The surface covered by the binder, on a GNAT family protein from Betaproteobacteria, spanned a largely hydrophobic helical face, neighbouring strands and loops, and several acidic side chains. All structures and binding effects described here came from computational prediction, not from experiment.

Target sequence: MNIRRLLVSDAPAVQALRLAGLLEAPTAFGSSHEEEKDWPTSVVATLLQHGVDLAFFGAFRAQSLIGAVAFDRERVTHRSHKGLIWGMYVLPDYRSMGVARALLAHLLAFAADVPGVRQLNATVNSGNAIALRLFESFGFRAFGVEPDAMFIAGQFHSETHLCLHLSSTSTR

Starting binder, 68 residues: GFFSRFGDSRRRRLLPFILILIRALRPRNPGAARNLRRRYRRVDPDSEDAIRELLSAVIRAFARVDAQ

This is the structural model for those sequences.
């Protein structure tokens, strides 16, 4: 298994993985398959070629993309010390094999070298105990629950908000 | 807000993406990019519907230039 930053040439694979996740695990995402199914691949490619402030990481088995996660630095001046983690997804056949852990570890190493980023935030469906334990195992701490954060298939879903504070030396 | 628990950070996550896409559209269709940038500046950051509508307009503009 290989973890690397995703490139413009990965756009079709990234889009396919994301669309698969939107169908398979809709409670893990803030958007829906219906919203994204017709996006041009050029939109995905545009997001992948962005600089240090927006980076996507992929897990590969041989040449197949099997999981991904995004690091997304906030760009508003008063919030630019914050990095967001979103889009964590691993194909069902590759779960419980340490893929999500490896992706998160790679992202954290990347974020530690982004000048000025002092904390990372993530949002997880409150019913996803496996994801919650994963983030907590890296030192993330829950700081709130957003009730009725999403309405999916006739049910409301709460979201747990987590934060990890990076060391004071990470800006160097 | 009176009932706000976490503010509006989720809705605001779309705004940086919208701006990235508008900027990337500019060399391909300067007129559309200029009109979308104007809408971006005026969008109500507390209206999820307005933000999603703007994103949809940007996506359609990409689809149009890709078809050329």
């Amino acid at each position: 298994m290989n973890i690397r930053r995703l490139l413009v040439s990965d756009a079709p694979a990234v889009q396919a993985l994301r669309l698969a996740g939107l169908l398979e695990a809709p409670t893990a995402f803030g958007s829906s398959h219906e919203e994204e199914k017709d996006w041009p691949t050029s939109v995905v490619a545009t997001l992948l070629q962005h600089g240090v402030d927006l980076a996507f990481f992929g897990a590969f088995r041989a040449q197949s993309l099997i999981g991904a996660v995004a690091f997304d630095r906030e760009r508003v001046t008063h919030r630019s010390h914050k990095g967001l983690i979103w889009g964590m997804y691993v194909l069902p056949d590759y779960r419980s094999m340490g893929v999500a852990r490896a992706l998160l570890a790679h992202l954290l190493a990347f974020a530690a070298d982004v000048p000025g980023v002092r904390q990372l935030n993530a949002t997880v469906n409150s019913g996803n105990a496996i994801a919650l334990r994963l983030f907590e195992s890296f030192g993330f701490r829950a700081f709130g629950v957003e009730p009725d954060a999403m309405f999916i298939a006739g049910q409301f879903h709460s979201e747990t908000h987590l934060c990890l504070h990076l060391s004071s030396t990470s800006t160097r | 807000g009176f009932f706000s628990r976490f503010g509006d950070s989720r809705r605001r996550r779309l705004l940086p993406f919208i701006l990235i896409l508008i900027r990337a559209l500019r060399p391909r269709n300067p007129g559309a990019a200029r009109n979308l940038r104007r809408r971006y500046r005026r969008v109500d950051p507390d209206s999820e519907d307005a933000i999603r509508e703007l994103l949809s307009a940007v996506i359609r503009a990409f689809a149009r230039v890709d078809a050329q």

In the starting complex, the binder's first helix laid F17 against target L54, D72 and W86, I20 against target H50, and L21 against target V43, T46 and L47. Its third helix brought I59 and F62 to target V43, while binder R10 and R52 formed salt bridges with target E146 and E35, respectively. Each round applied one or more swaps to the incumbent, the best design so far.

Round 1 combined F17H and I59V, which were predicted to stabilize the complex. In a shifted pose, H17 kept target W86, exchanged L54 for L47, and hydrogen-bonded to D72, which phenylalanine could only rest against. The smaller V59 retained target W39 but lost V43, and binder R13 gained target D72 and W86. Giving the carboxylate a polar partner may have helped, although neither swap was tested alone. This design became the incumbent.

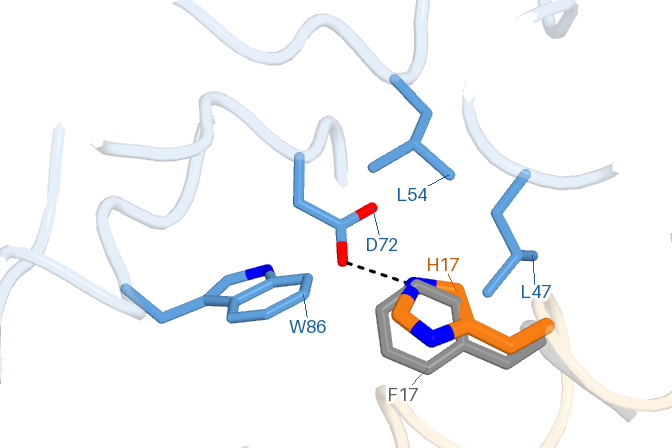
F17H with target L47, L54, D72 and W86, showing the old side chain in gray, the new one in orange and target residues in blue. In every panel, a dashed line is a polar contact in that particular model; only those that persist from model to model count as bonds in the text.

In round 2, S4V, R13Y and I20P were predicted to destabilize the complex severely. The binder moved, and V4, unlike the serine, reached target W86, while H17 lost it. Y13 kept target L84 but gave up D72 and W86. P20 still touched target H50, but proline tends to disrupt helices. Both that and the loss of a positive charge beside target D72 were plausible causes.

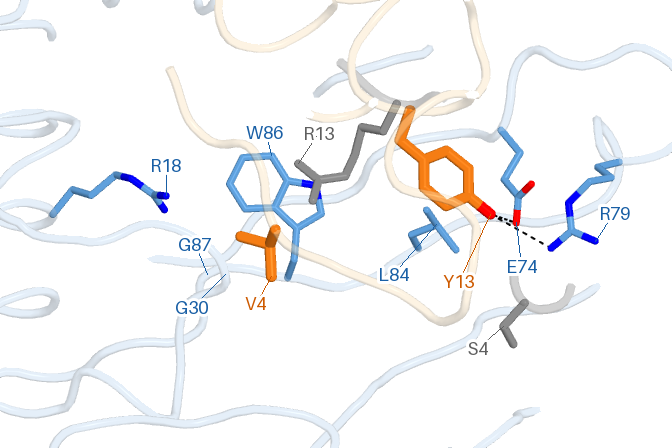
S4V and R13Y, with the old binder laid onto the new pose, among target residues including E74, L84 and W86.

Round 3 introduced R52K and F62Q, and the predicted effect was destabilizing. K52 preserved the salt bridge to target E35 but not arginine's hydrogen bond to the G30 backbone, perhaps because lysine has less reach for bonding in several directions. Q62 stayed on target V43, added P40 and hydrogen-bonded to S42. The pose also changed, taking binder R13 off target D72, so the cause remained uncertain.

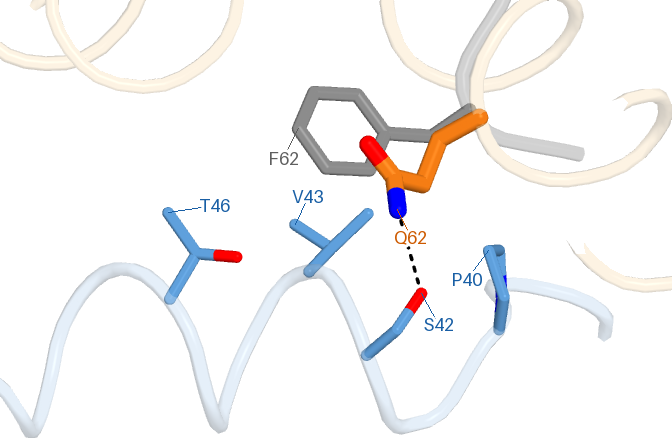
F62Q with target P40, S42, V43 and T46.

I20R, alone in round 4, was predicted to destabilize the complex. Isoleucine had rested against target H50, whereas arginine lost that contact and approached the positively charged target R75. Repulsion and poorer packing probably both contributed. In the altered pose, binder H17 also left target W86 for L54.

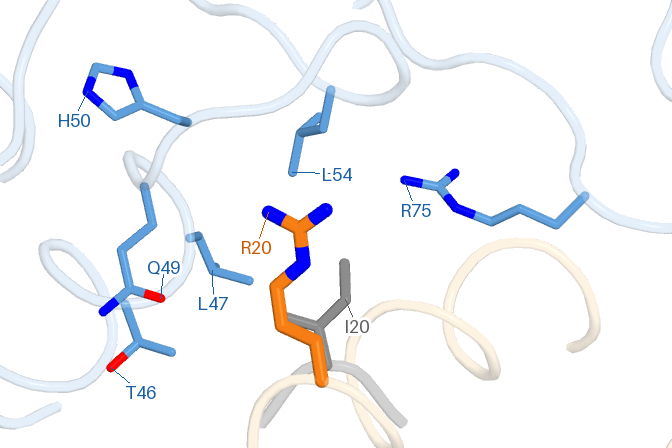
I20R with target residues including L47, H50 and R75.

Round 5 paired I20A with D66H and brought a large predicted destabilization. The short A20 only grazed target T46 and H50, while H66 maintained the aspartate's hydrogen bond to target S42. As the binder shifted, its R13 lost target D72 and its H17 lost target W86. Reduced bulk at position 20 was a likely contributor, though D66H could not be excluded.

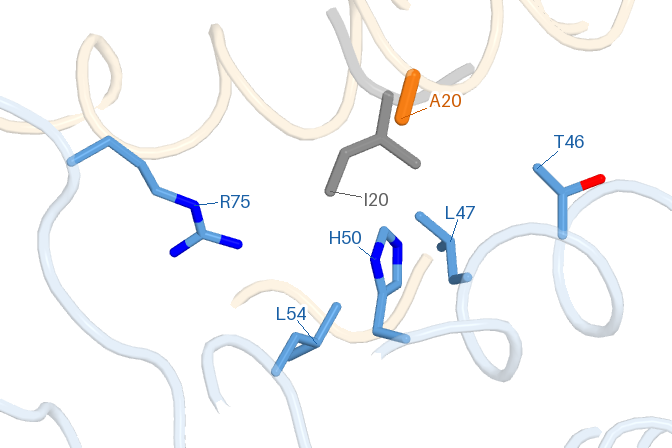
I20A with target residues including T46, H50 and R75.

The swap in round 6, L21V, was predicted to destabilize the complex strongly. Leucine had spanned target V43, T46 and L47. Valine lost T46, and the binder adopted a different pose. Valine is shorter and less favourable in helices, and so large a response suggested that leucine anchored the first helix on this patch.

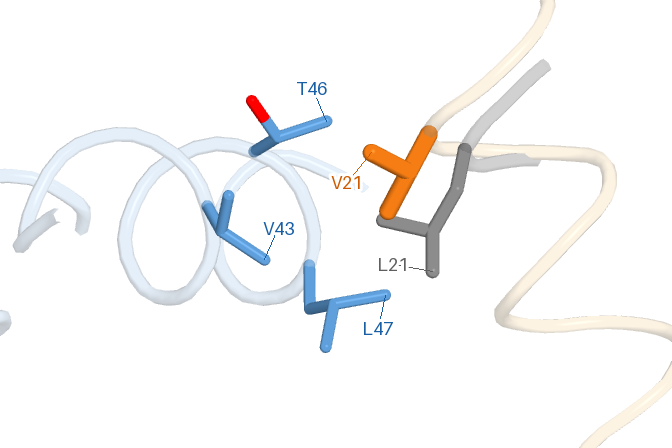
L21V with target V43, T46 and L47.

For round 7, R13I, I20L and R52N together were predicted to destabilize the complex. L20 kept target H50 and added T46. I13 remained against target L84 and W86 but lost D72, and N52 had no lasting contact where arginine had held target G30 and E35. Removing positive charges near acidic target residues offered a likelier explanation than the conservative swap at position 20.

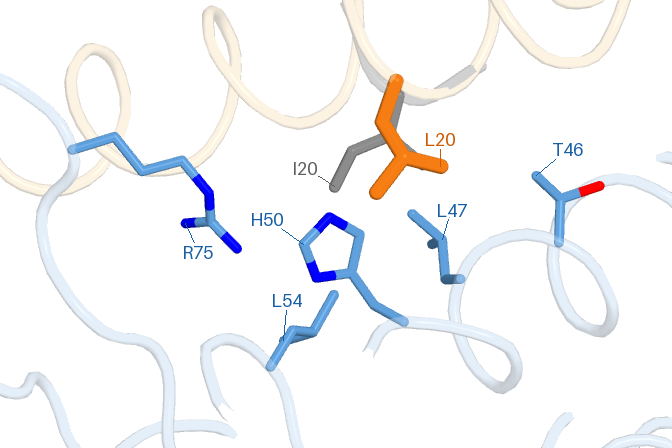
I20L with target residues including T46, L47 and H50.

Round 8 brought together F6L, P16G and F62Q, with a predicted stabilization of the complex. L6 kept the phenylalanine's contact and backbone hydrogen bond with target H161 and spread across target F143, G144, V145 and E146. G16 largely withdrew from target R75, which the proline had touched, and removing a proline may have relaxed the helix. Q62 hydrogen-bonded to target S42 and stayed on V43, while binder R52 gained a hydrogen bond to target S31. No single swap could be credited, and all were carried into the new incumbent.

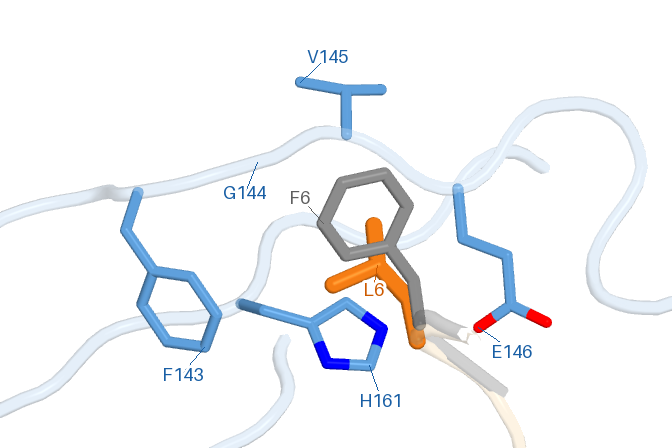
F6L with target F143, G144, V145, E146 and H161.

Round 9 applied I20R to this incumbent, and the complex was predicted to be destabilized. Arginine retained the isoleucine's contacts with target L47 and H50, reached L54 and formed a salt bridge with D72, but again lay near R75. Meanwhile, binder R13 and H17 both lost their hold on target D72. The new salt bridge thus appeared to displace existing interactions.

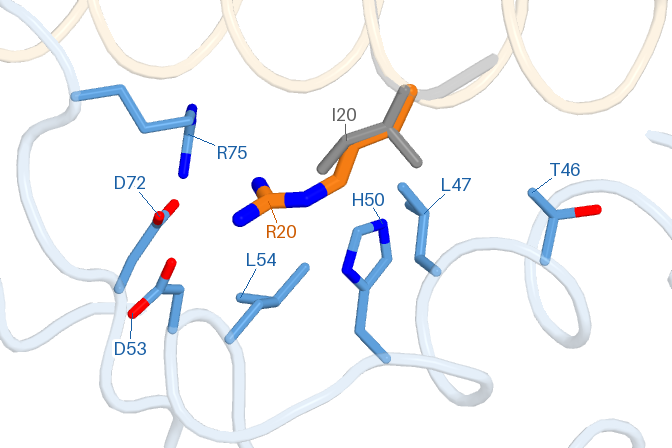
I20R with target residues including H50, L54, D72 and R75.

In round 10, I20R with I51V was predicted to destabilize the complex. R20 left target L47 and H50 for L54 and remained close to R75, and binder R52 lost its bond to target S31. Neither residue at binder position 51 engaged the target consistently, which pointed to the arginine as the main liability.

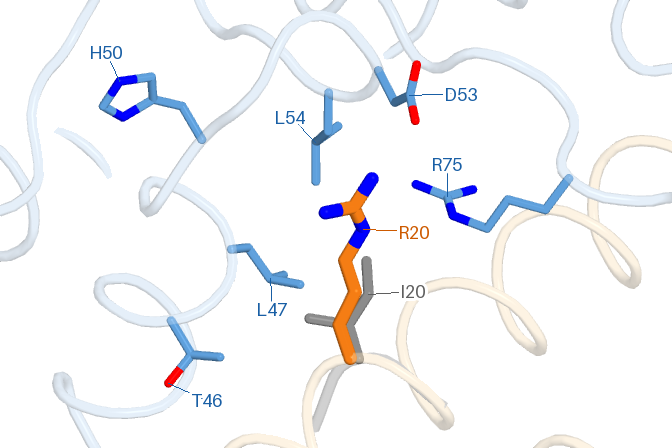
I20R with target residues including L47, H50, L54 and R75.

Round 11 joined I20R to L21V, for a severe predicted destabilization. The original residues had together covered target V43, T46, L47 and H50. The variant could not be placed reliably, so its contacts were unknown, but the outcome agreed with the earlier effect of each swap alone.

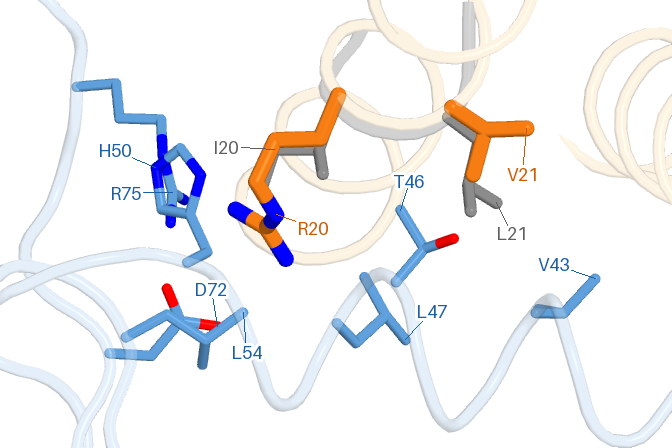
I20R and L21V, laid onto the earlier design's pose, with target residues including V43, T46, L47, H50 and R75.

Q62Y, in round 12, was predicted to stabilize the complex. Tyrosine gave up glutamine's hydrogen bond to target S42 and lay against both S42 and V43. Binder L21 regained target L47, which it had lost in round 8, while binder A63 drew away from target P40. A broad aromatic ring apparently suited this part of the target helix better than a flexible amide. The variant became the incumbent.

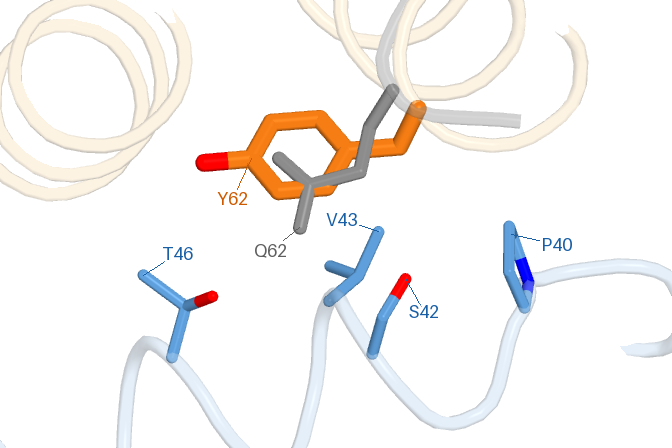
Q62Y with target P40, S42, V43 and T46.

Round 13 combined L6E, L21V and A63L, which were predicted to destabilize the complex greatly. No dependable binding arrangement emerged. Glutamate replaced a leucine that had lain against the acidic target E146, and might have been repelled, while leucine replaced an alanine that had scarcely reached target P40. However, L21V alone had already been enough for a large loss, so the other swaps could not be judged.

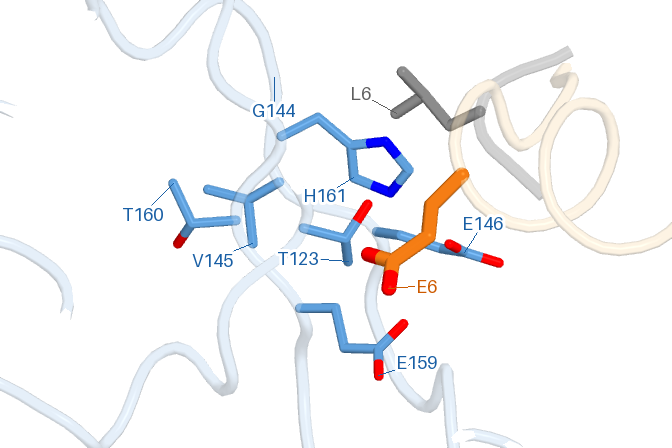
L6E, laid onto the earlier design's pose, with target residues including E146, E159 and H161.

With I20A alone in round 14, the prediction was a destabilized complex. Alanine still met target H50 but could not reach L47 as isoleucine had. Since no other contacts changed, the result suggested that hydrophobic bulk at this position was useful in its own right.

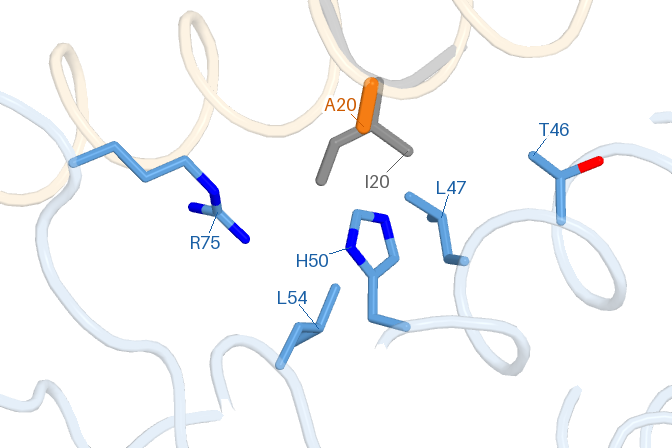
I20A with target residues including T46, L47 and H50.

Round 15 restored phenylalanine through L6F, leaving predicted stability essentially unchanged. F6 kept target G144, E146 and H161 and exchanged F143 for V145, without the backbone hydrogen bond to H161. This suggested that the gain in round 8 owed little to F6L. The incumbent kept its leucine.

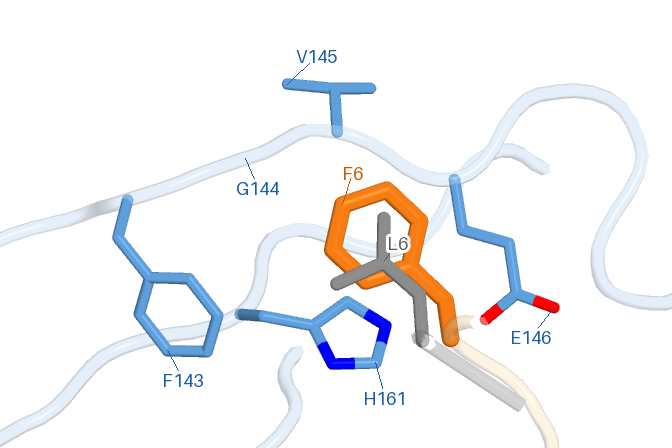
L6F with target F143, G144, V145, E146 and H161.

L6I, in round 16, was predicted neither to stabilize nor to destabilize the complex appreciably. Isoleucine stayed against target G144, E146 and H161, losing F143 and the backbone hydrogen bond. This stretch of strand seemed to accept hydrophobic side chains of varied shape, and the swap was not kept.

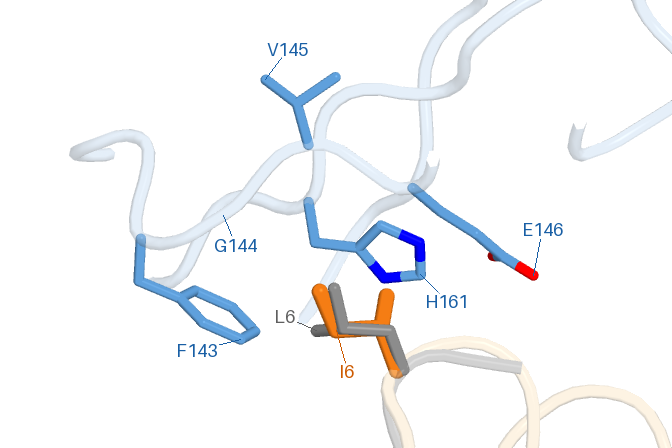
L6I with target F143, G144, V145, E146 and H161.

Round 17 introduced R12H, with no clear effect on predicted stability. Arginine had formed a salt bridge with target E74 while lying against the like-charged R79. Histidine hydrogen-bonded to both and touched target V76, and binder S9 gained a hydrogen bond to target E74. The lost attraction may have been offset by these contacts and by reduced repulsion. R12 was retained.

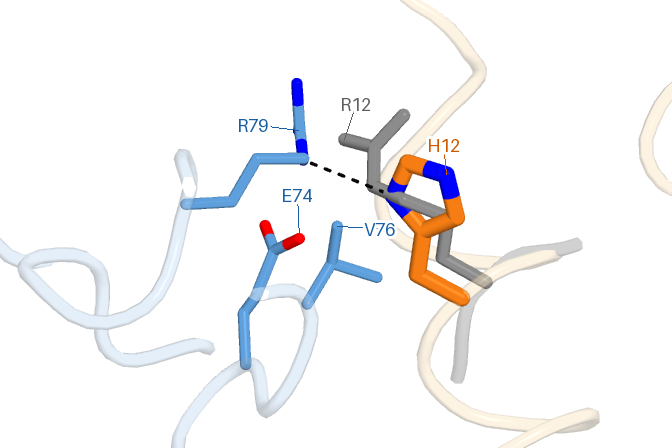
R12H with target E74, V76 and R79.

In round 18, S9A left the complex about as stable as before in the prediction. Serine had rested against target L84, and alanine only brushed it, suggesting that this contact contributed little. The incumbent was unchanged.

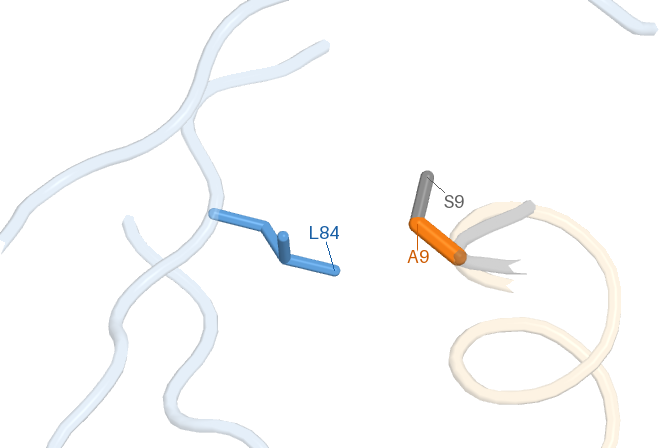
S9A with target L84.

The best design overall was that of round 12, which differed from the start by F6L, P16G, F17H, I59V and F62Y. Its interface was modelled with confidence, and the complex was predicted to be far more stable than the starting one.

Final binder: GFFSRLGDSRRRRLLGHILILIRALRPRNPGAARNLRRRYRRVDPDSEDAIRELLSAVVRAYARVDAQ

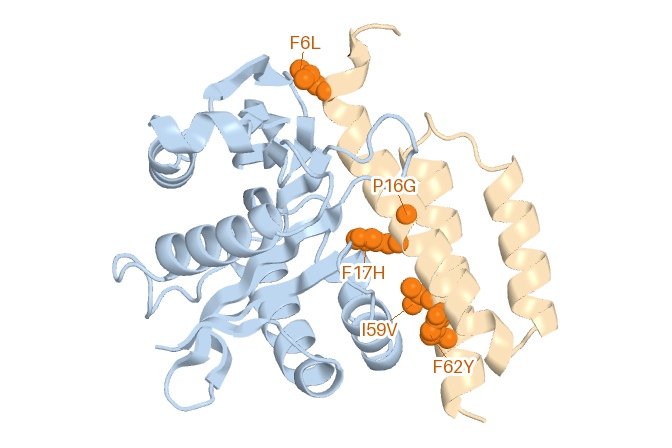
The whole final complex, with the target in pale blue, the binder in pale orange and side chains that differ from the start as orange spheres.

The predictions favored a binder that covered the target's hydrophobic helical face and supplied polar partners to the acidic residues around it. The clearest preferences were leucine at binder position 21 over target V43, T46 and L47, a bulky aliphatic residue such as isoleucine at 20 over target L47 and H50, and tyrosine rather than glutamine at 62 over target S42 and V43. Binder L55 and V59 extended this packing to target W39. Support for binder H17 and R13 at target D72 and W86, and for binder R52 at target G30, S31 and E35, came only from combined swaps. Binder position 6 accepted leucine, isoleucine or phenylalanine, and positions 9 and 12 tolerated the alternatives tried.

The predictions argued against shortening binder L21 to valine, shrinking I20 to alanine, or placing arginine at position 20 near target R75, even when it gained a salt bridge. More tentatively, they disfavored proline within the first helix and removal of the binder's arginines at 13 and 52.